A nanobody against bacterial ribosomal protein uL18

The starting design is a nanobody of 125 residues that lies across the β-strands of uL18, a protein of the bacterial large ribosomal subunit. No assay stands behind this account: the structures and all effects on binding are a model's predictions.

Target sequence: MSKVSRRESTQKRHARIRRRVSGTSERPRLAVFRSNQHIYVQLIDDVAQHTIASASTVDPEVKDKIESGANCAAASEVGKLIAQRAKAKGIEQVVFDRGGNLYHGRVQTLADAAREAGLNF

Starting nanobody: DVQLVESGGGLVNPGGSLRLSCAASGRTSSVAMIGWFRQAPGKEREFVVAILRDGSTLDAVSLEGRFTISRDNAKNTVYLQINSLRPEDTAVYYCASAKVFRPDSFPFVSAYDYWGQGTLVTVSS

Predicted structure:
Amino acid sequence: MSKVSRRESTQKRHARIRRRVSGTSERPRLAVFRSNQHIYVQLIDDVAQHTIASASTVDPEVKDKIESGANCAAASEVGKLIAQRAKAKGIEQVVFDRGGNLYHGRVQTLADAAREAGLNF
Amino acid sequence: DVQLVESGGGLVNPGGSLRLSCAASGRTSSVAMIGWFRQAPGKEREFVVAILRDGSTLDAVSLEGRFTISRDNAKNTVYLQINSLRPEDTAVYYCASAKVFRPDSFPFVSAYDYWGQGTLVTVSS
Repeated sequence: MSKVSRRESTQKRHARIRRRVSGTSERPRLAVFRSNQHIYVQLIDDVAQHTIASASTVDPEVKDKIESGANCAAASEVGKLIAQRAKAKGIEQVVFDRGGNLYHGRVQTLADAAREAGLNF
Repeated sequence: DVQLVESGGGLVNPGGSLRLSCAASGRTSSVAMIGWFRQAPGKEREFVVAILRDGSTLDAVSLEGRFTISRDNAKNTVYLQINSLRPEDTAVYYCASAKVFRPDSFPFVSAYDYWGQGTLVTVSS
């Protein structure tokens, strides 16, 4: 079977167009927020309009393991922590809300750590 | 109570820039955070950026760094600079204030106590 990839390719191009990502209680939205000093991540149920789990560089569990909240090492710790907290609530499947850009730096490191720790997206 | 008034909306071309203002009055000393939200036609309000009392800012990674927030404390005014405008940025933009910053709820409308009436930004396609 040969050319299902044409439709898949068109769908990938549409996915690059900016559009809204939505999370549910079973597959929440992994949303990332950043500042100059910190990175924050939330698992959001957009139907219920609340956060199921969160992690950030201001968390005591992360703060004691890092020297700075602004680097990739800190982002890795936050990625591990959100995966742990998600799994404690029985969540393994998420929808990553990164926009239309390829991610890199702190955001890529956070995503890689979350996947390594067991989140699927 | 805190009163918020947005201004600066208008029609812009794709690739352009626009600066919105949010003038705050009333009991502004109690404000821990001012955020900007936007609501595109047929969609829910979406968190854009926020600024905390200590001057630190928060942005959603999904918006690609095109939105910059700043504050002039002497004027009790917060600004939103929108760069590299795209048609999908067309929305009513709202500022909102909160008395408390909570790391796990700041992107939700329910975390904010007072809201402006909004200013419309239209990006031609």

Numbering runs sequentially along each chain, without an antibody scheme, and all mutations are in the nanobody. Its framework residues Phe47 and Ala60 rest on the target's Phe33, while Val61 makes a backbone hydrogen bond with the target's Val32. CDR2 meets the target's Arg34 and Tyr40, and CDR3 reaches from Phe33 and Tyr40 across to Ile44 and Thr51. Each design is made from the best so far, the current lead, and compared with it.

The first design, S105A in CDR3, is predicted to leave stability unchanged. Serine and alanine alike only graze the target's Gln42, so the hydroxyl appears to contribute little. Elsewhere, the binder's Asp104 loses a backbone hydrogen bond to the target's Thr51, and its Arg38 is no longer near the like charge of the target's Arg18. The starting design remains the lead.

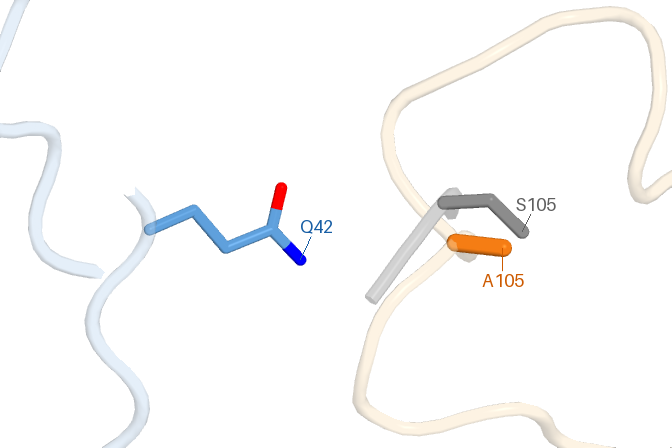
S105A beside the target's Gln42, with the old side chain gray, the new one orange and target residues blue. Only one of the repeated predictions is pictured each time, with dashes for its possible hydrogen bonds; a bond that most other predictions lack is treated as absent in the text.

L58D, in CDR2, is predicted to destabilize the complex severely. Leucine lies against the target's Tyr40, whereas the aspartate variant cannot be placed with confidence. A carboxylate is costly to strip of water and probably makes a poor partner for this aromatic surface. Leu58 stays.

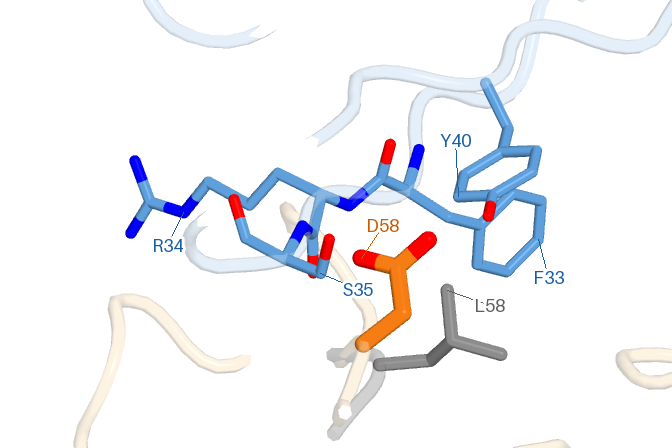
L58D, laid onto the earlier design's pose, with the target's Phe33, Arg34, Ser35 and Tyr40.

With D59G, also in CDR2, predicted stability holds level and the lead stands. Aspartate binds the target's Arg34 through both a salt bridge and a hydrogen bond between backbones; glycine keeps only the latter. New packing may compensate, since the binder's Leu58 now touches the target's Phe33 and Arg34, and its Val61 reaches Phe33.

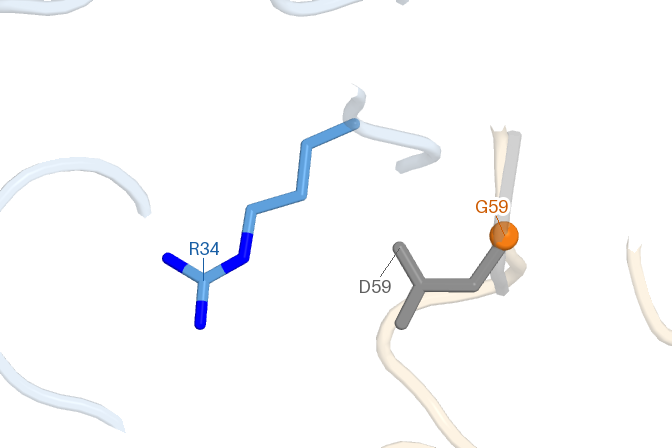
D59G with the target's Arg34.

D104S, in CDR3, is predicted to stabilize the complex and becomes the current lead. The backbone at this position already hydrogen-bonds to the target's Thr51, and with serine it also bonds to Gln42. Replacing the carboxylate with a small neutral group may let the loop settle more comfortably against the strands.

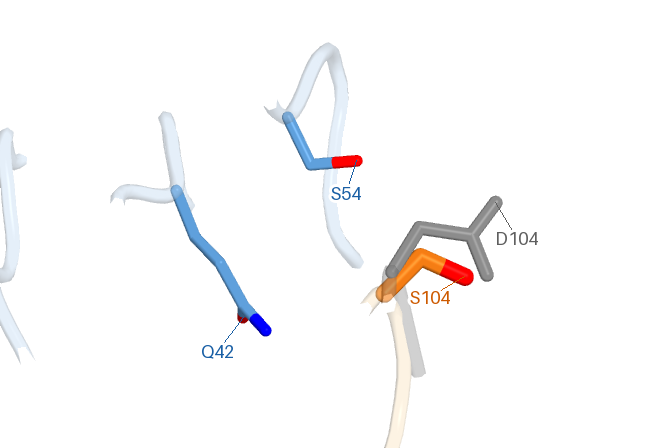
D104S with the target's Gln42 and Ser54.

Heavy destabilization is predicted for F106R, which is discarded. The binder's Phe106 nestles against the target's Phe33 and Tyr40, forming an aromatic cluster. With arginine, no reliable binding arrangement emerges, suggesting that a flexible, charged chain cannot stand in for the ring.

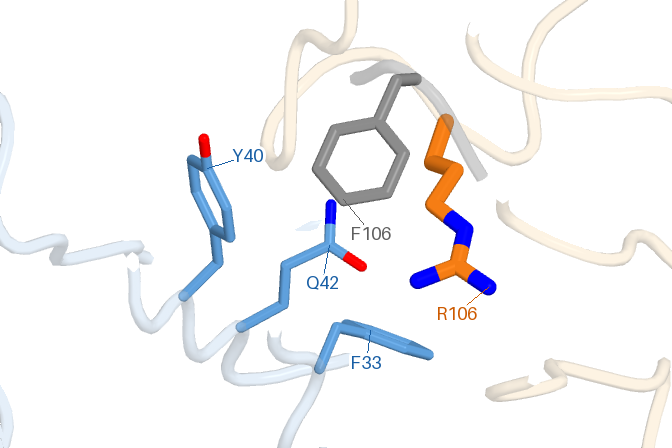
F106R with the target's Phe33, Tyr40 and Gln42.

D59E makes no appreciable difference to predicted stability, so aspartate stays. Glutamate preserves the backbone bond and salt bridge with the target's Arg34, and its longer chain also leans on that arginine. The extra contact seems to be worth little.

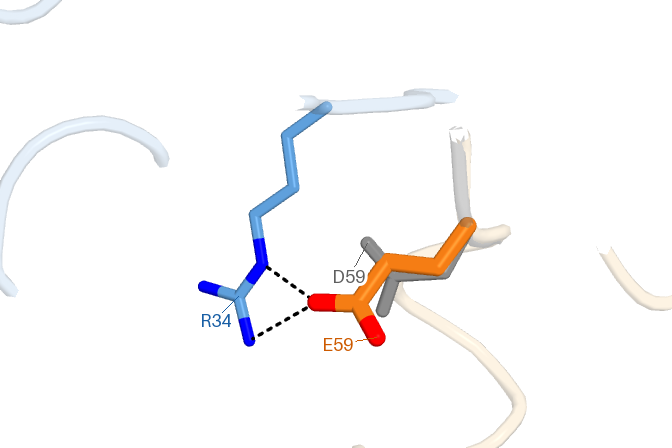
D59E beside the target's Arg34.

The CDR1 mutation I34T is likewise predicted to be neutral and is not kept. Neither isoleucine nor threonine makes lasting contact with the target, which fits the result. The binder's Lys43 comes near the like charge of the target's Arg20, without evident cost.

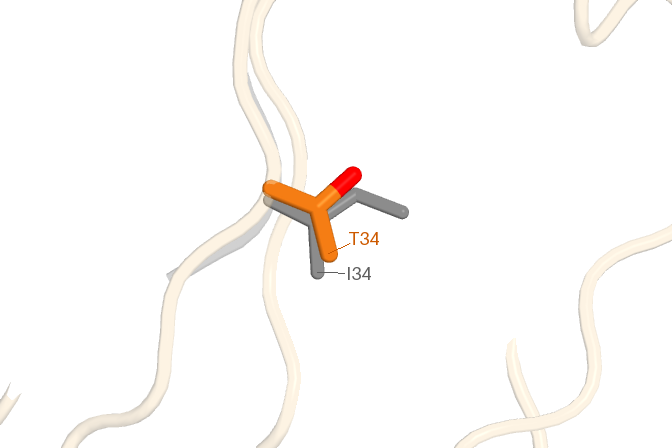
I34T, with no target residue near enough to draw.

S104R is predicted neither to stabilize nor to destabilize the complex, and serine is retained. Arginine keeps the backbone bonds to the target's Gln42 and Thr51, lies along Thr51, and adds side-chain hydrogen bonds to the backbone of Thr51 and Ile52. The cost of immobilizing a long side chain may cancel these gains. Since residues as different as serine and arginine fare alike, the earlier improvement plausibly came from losing the aspartate.

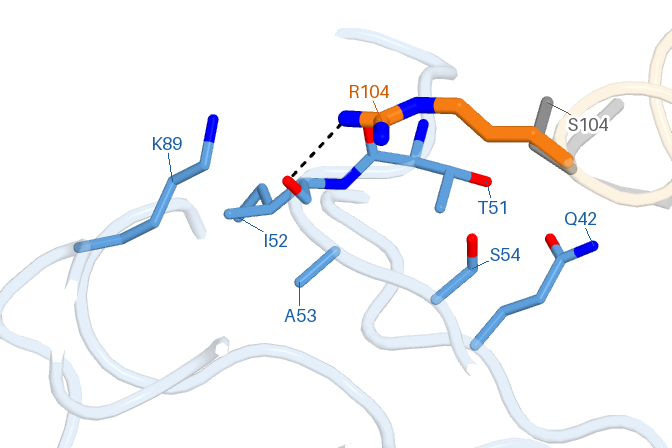
S104R with the target's Gln42, Thr51, Ile52, Ala53, Ser54 and Lys89.

For D59I, predicted stability again matches that of the lead, which is unchanged. Isoleucine keeps the backbone bond to the target's Arg34, and the binder's Glu64 takes over the salt bridge while giving up its bond to the backbone of the target's Gly100. The binder's Val61 gains contact with Phe33, and its Ser62 leaves Asp97. The interface appears able to rearrange around a missing charge at position 59.

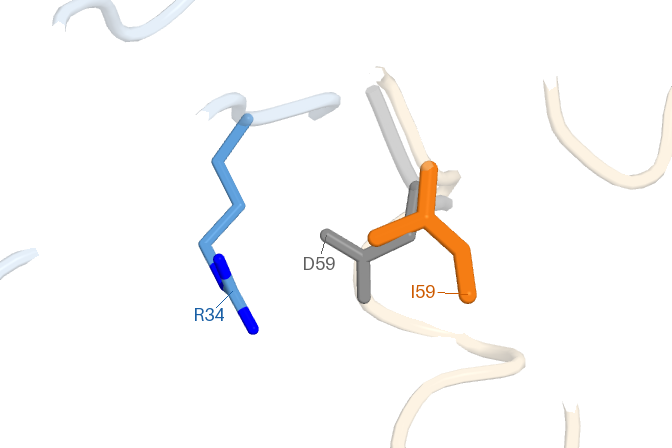
D59I next to the target's Arg34.

F106P is predicted to destabilize the complex and is dropped. Where phenylalanine engages the target's Phe33 and Tyr40, proline merely brushes Gln42, and the nanobody shifts on the target. Proline also constrains the backbone, but what it shares with arginine here is the missing aromatic ring, the likeliest cause of both losses.

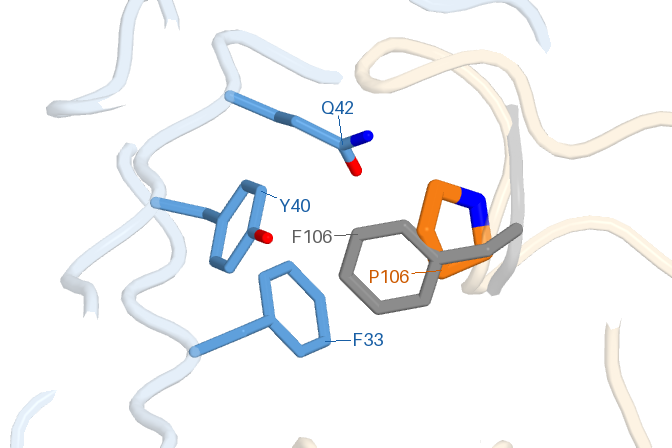
F106P with the target's Phe33, Tyr40 and Gln42.

Stabilization is predicted for L58I, which joins D104S in the current lead. Isoleucine rests on the target's Tyr40 just as leucine does, so the contacts do not explain the gain. One possibility is that its β-branched side chain favors an extended backbone while keeping the nonpolar surface that aspartate lacks.

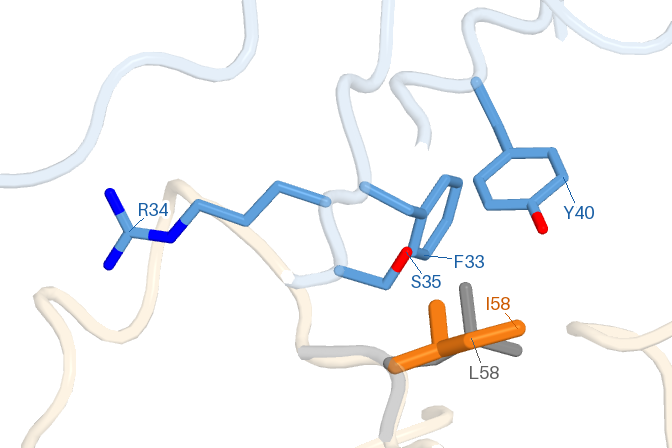
L58I with the target's Phe33, Arg34, Ser35 and Tyr40.

The design carrying D59Y is predicted to destabilize the complex, so Asp59 remains. Tyrosine holds the backbone bond to the target's Arg34 but loses the salt bridge, and the binder's Glu64 loses its bond to the target's Gly100. Neither loss is a sufficient explanation, because the isoleucine variant tolerates both. The bulky ring may fit poorly, or the compensating contacts seen with glycine and isoleucine may be what is missing.

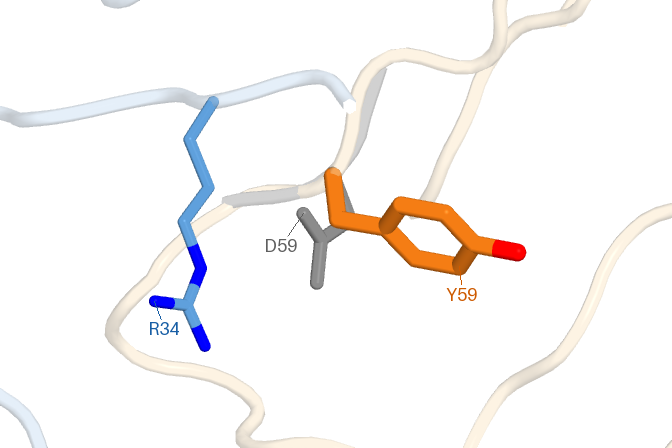
D59Y with the target's Arg34.

Applied to the lead that now carries Ile58, D59E once more leaves predicted stability where it was and is not adopted. Glutamate reproduces the aspartate's bonds to the target's Arg34 and adds some packing against it. The two acids appear interchangeable.

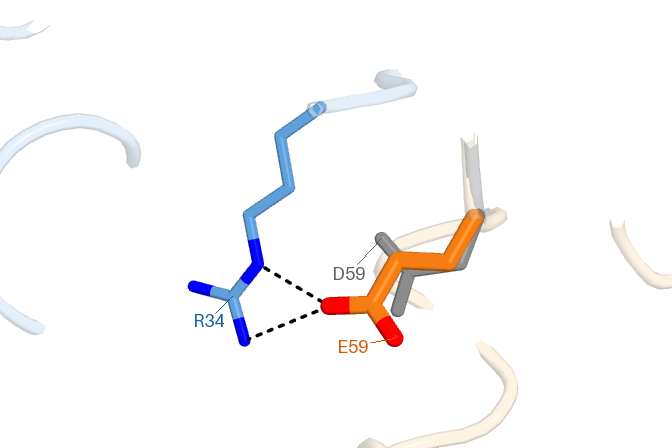
D59E alongside the target's Arg34.

F101Y, in CDR3, is predicted to destabilize the complex and is set aside. Phenylalanine packs against the target's Tyr40, whereas tyrosine hydrogen-bonds to it instead. A hydroxyl must give up bonds to water to make such a contact, and the exchange probably fails to repay the lost ring packing.

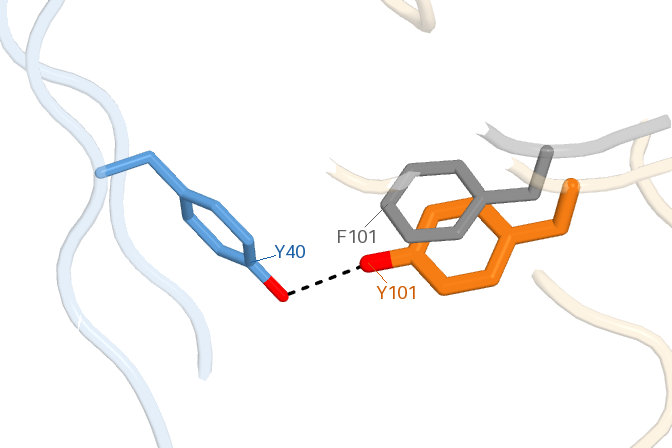
F101Y with the target's Tyr40.

No change in stability is predicted for V31T in CDR1, and valine stays. The two residues are similar in shape, and neither touches the target consistently, so the added hydroxyl has no steady partner there.

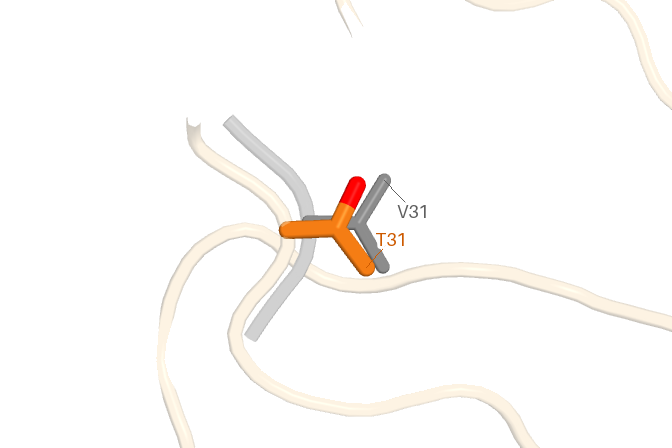
V31T, with no target residue close enough to be shown.

S104R, made this time alongside Ile58, is again neutral in the prediction and is not carried forward. In this lead the backbone of Ser104 bonds only to the target's Gln42. Arginine keeps that bond, packs against Thr51 and hydrogen-bonds to its backbone, yet the added contacts bring no computed advantage.

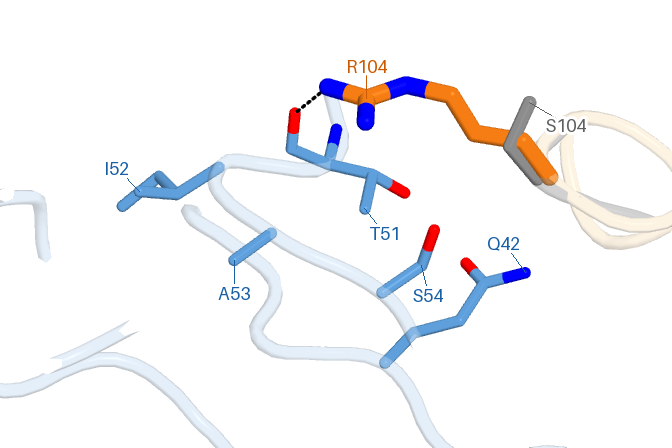
S104R with the target's Gln42, Thr51, Ile52, Ala53 and Ser54.

I58D is predicted to destabilize the complex sharply, so isoleucine is kept. Its contact with the target's Tyr40 gives way to a complex with no dependable arrangement. Aspartate fares this badly whether it replaces leucine or isoleucine, strengthening the inference that the position needs a hydrophobic side chain.

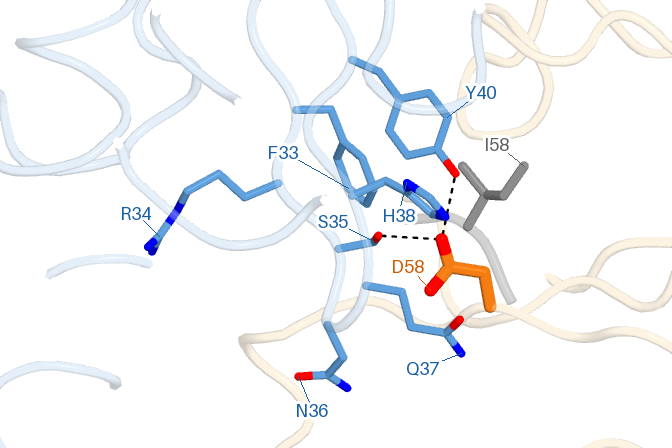
I58D with the target's Phe33, Arg34, Ser35, Asn36, Gln37, His38 and Tyr40.

F108I, in CDR3, is predicted to stabilize the complex and enters the current lead. Phenylalanine touches the target's Ile44, Gln49, His50 and Thr51; isoleucine keeps all but Thr51. Lost contact does not itself explain a gain, but the smaller branched side chain may fit this patch with less strain.

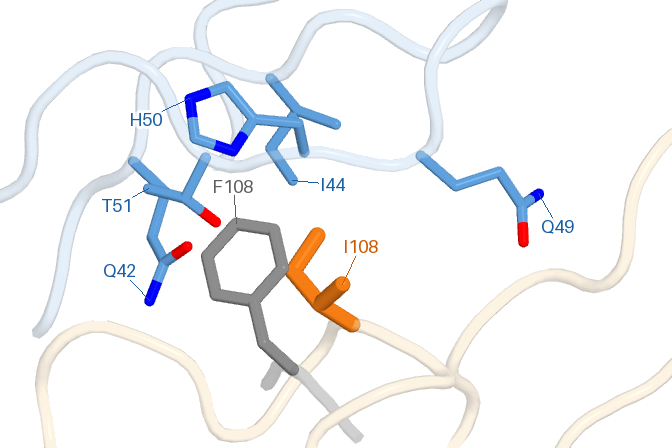
F108I with the target's Gln42, Ile44, Gln49, His50 and Thr51.

The best design overall combines L58I, D104S and F108I. It is predicted to form a far more stable complex than the starting nanobody, and its interface is modelled with confidence.

Final nanobody: DVQLVESGGGLVNPGGSLRLSCAASGRTSSVAMIGWFRQAPGKEREFVVAILRDGSTIDAVSLEGRFTISRDNAKNTVYLQINSLRPEDTAVYYCASAKVFRPSSFPIVSAYDYWGQGTLVTVSS

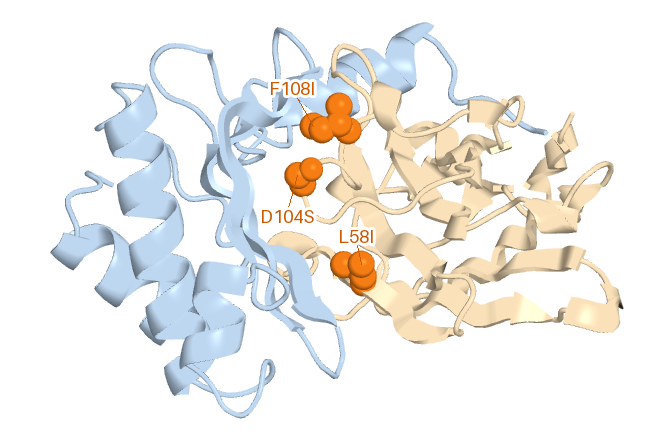
The whole final complex, with the target pale blue, the binder pale orange and the side chains that differ from the start as orange spheres.

Against this target, the predictions favor nonpolar cover for Phe33 and Tyr40. On the binder, that means phenylalanine at 106 and 101 and a branched hydrophobic residue at 58, with isoleucine ahead of leucine. Isoleucine is also preferred to phenylalanine at 108, facing the target's Ile44, Gln49 and His50. The binder's Phe47, Ala60, Val61, Pro103 and Pro107 support the modelled interface, though their preferences are untested.

The favored polar contacts run largely through the backbone, from binder positions 59 and 61 to the target's Arg34 and Val32, and from 103 and 104 to its Gln42. Serine or arginine suits 104, while 59 accepts either acid, glycine or isoleucine. The predictions argue against aspartate at 58 or 104, arginine or proline at 106, and tyrosine at 59 or 101. Above all, they favor keeping charged side chains out of the positions that pack against the target's aromatic pair.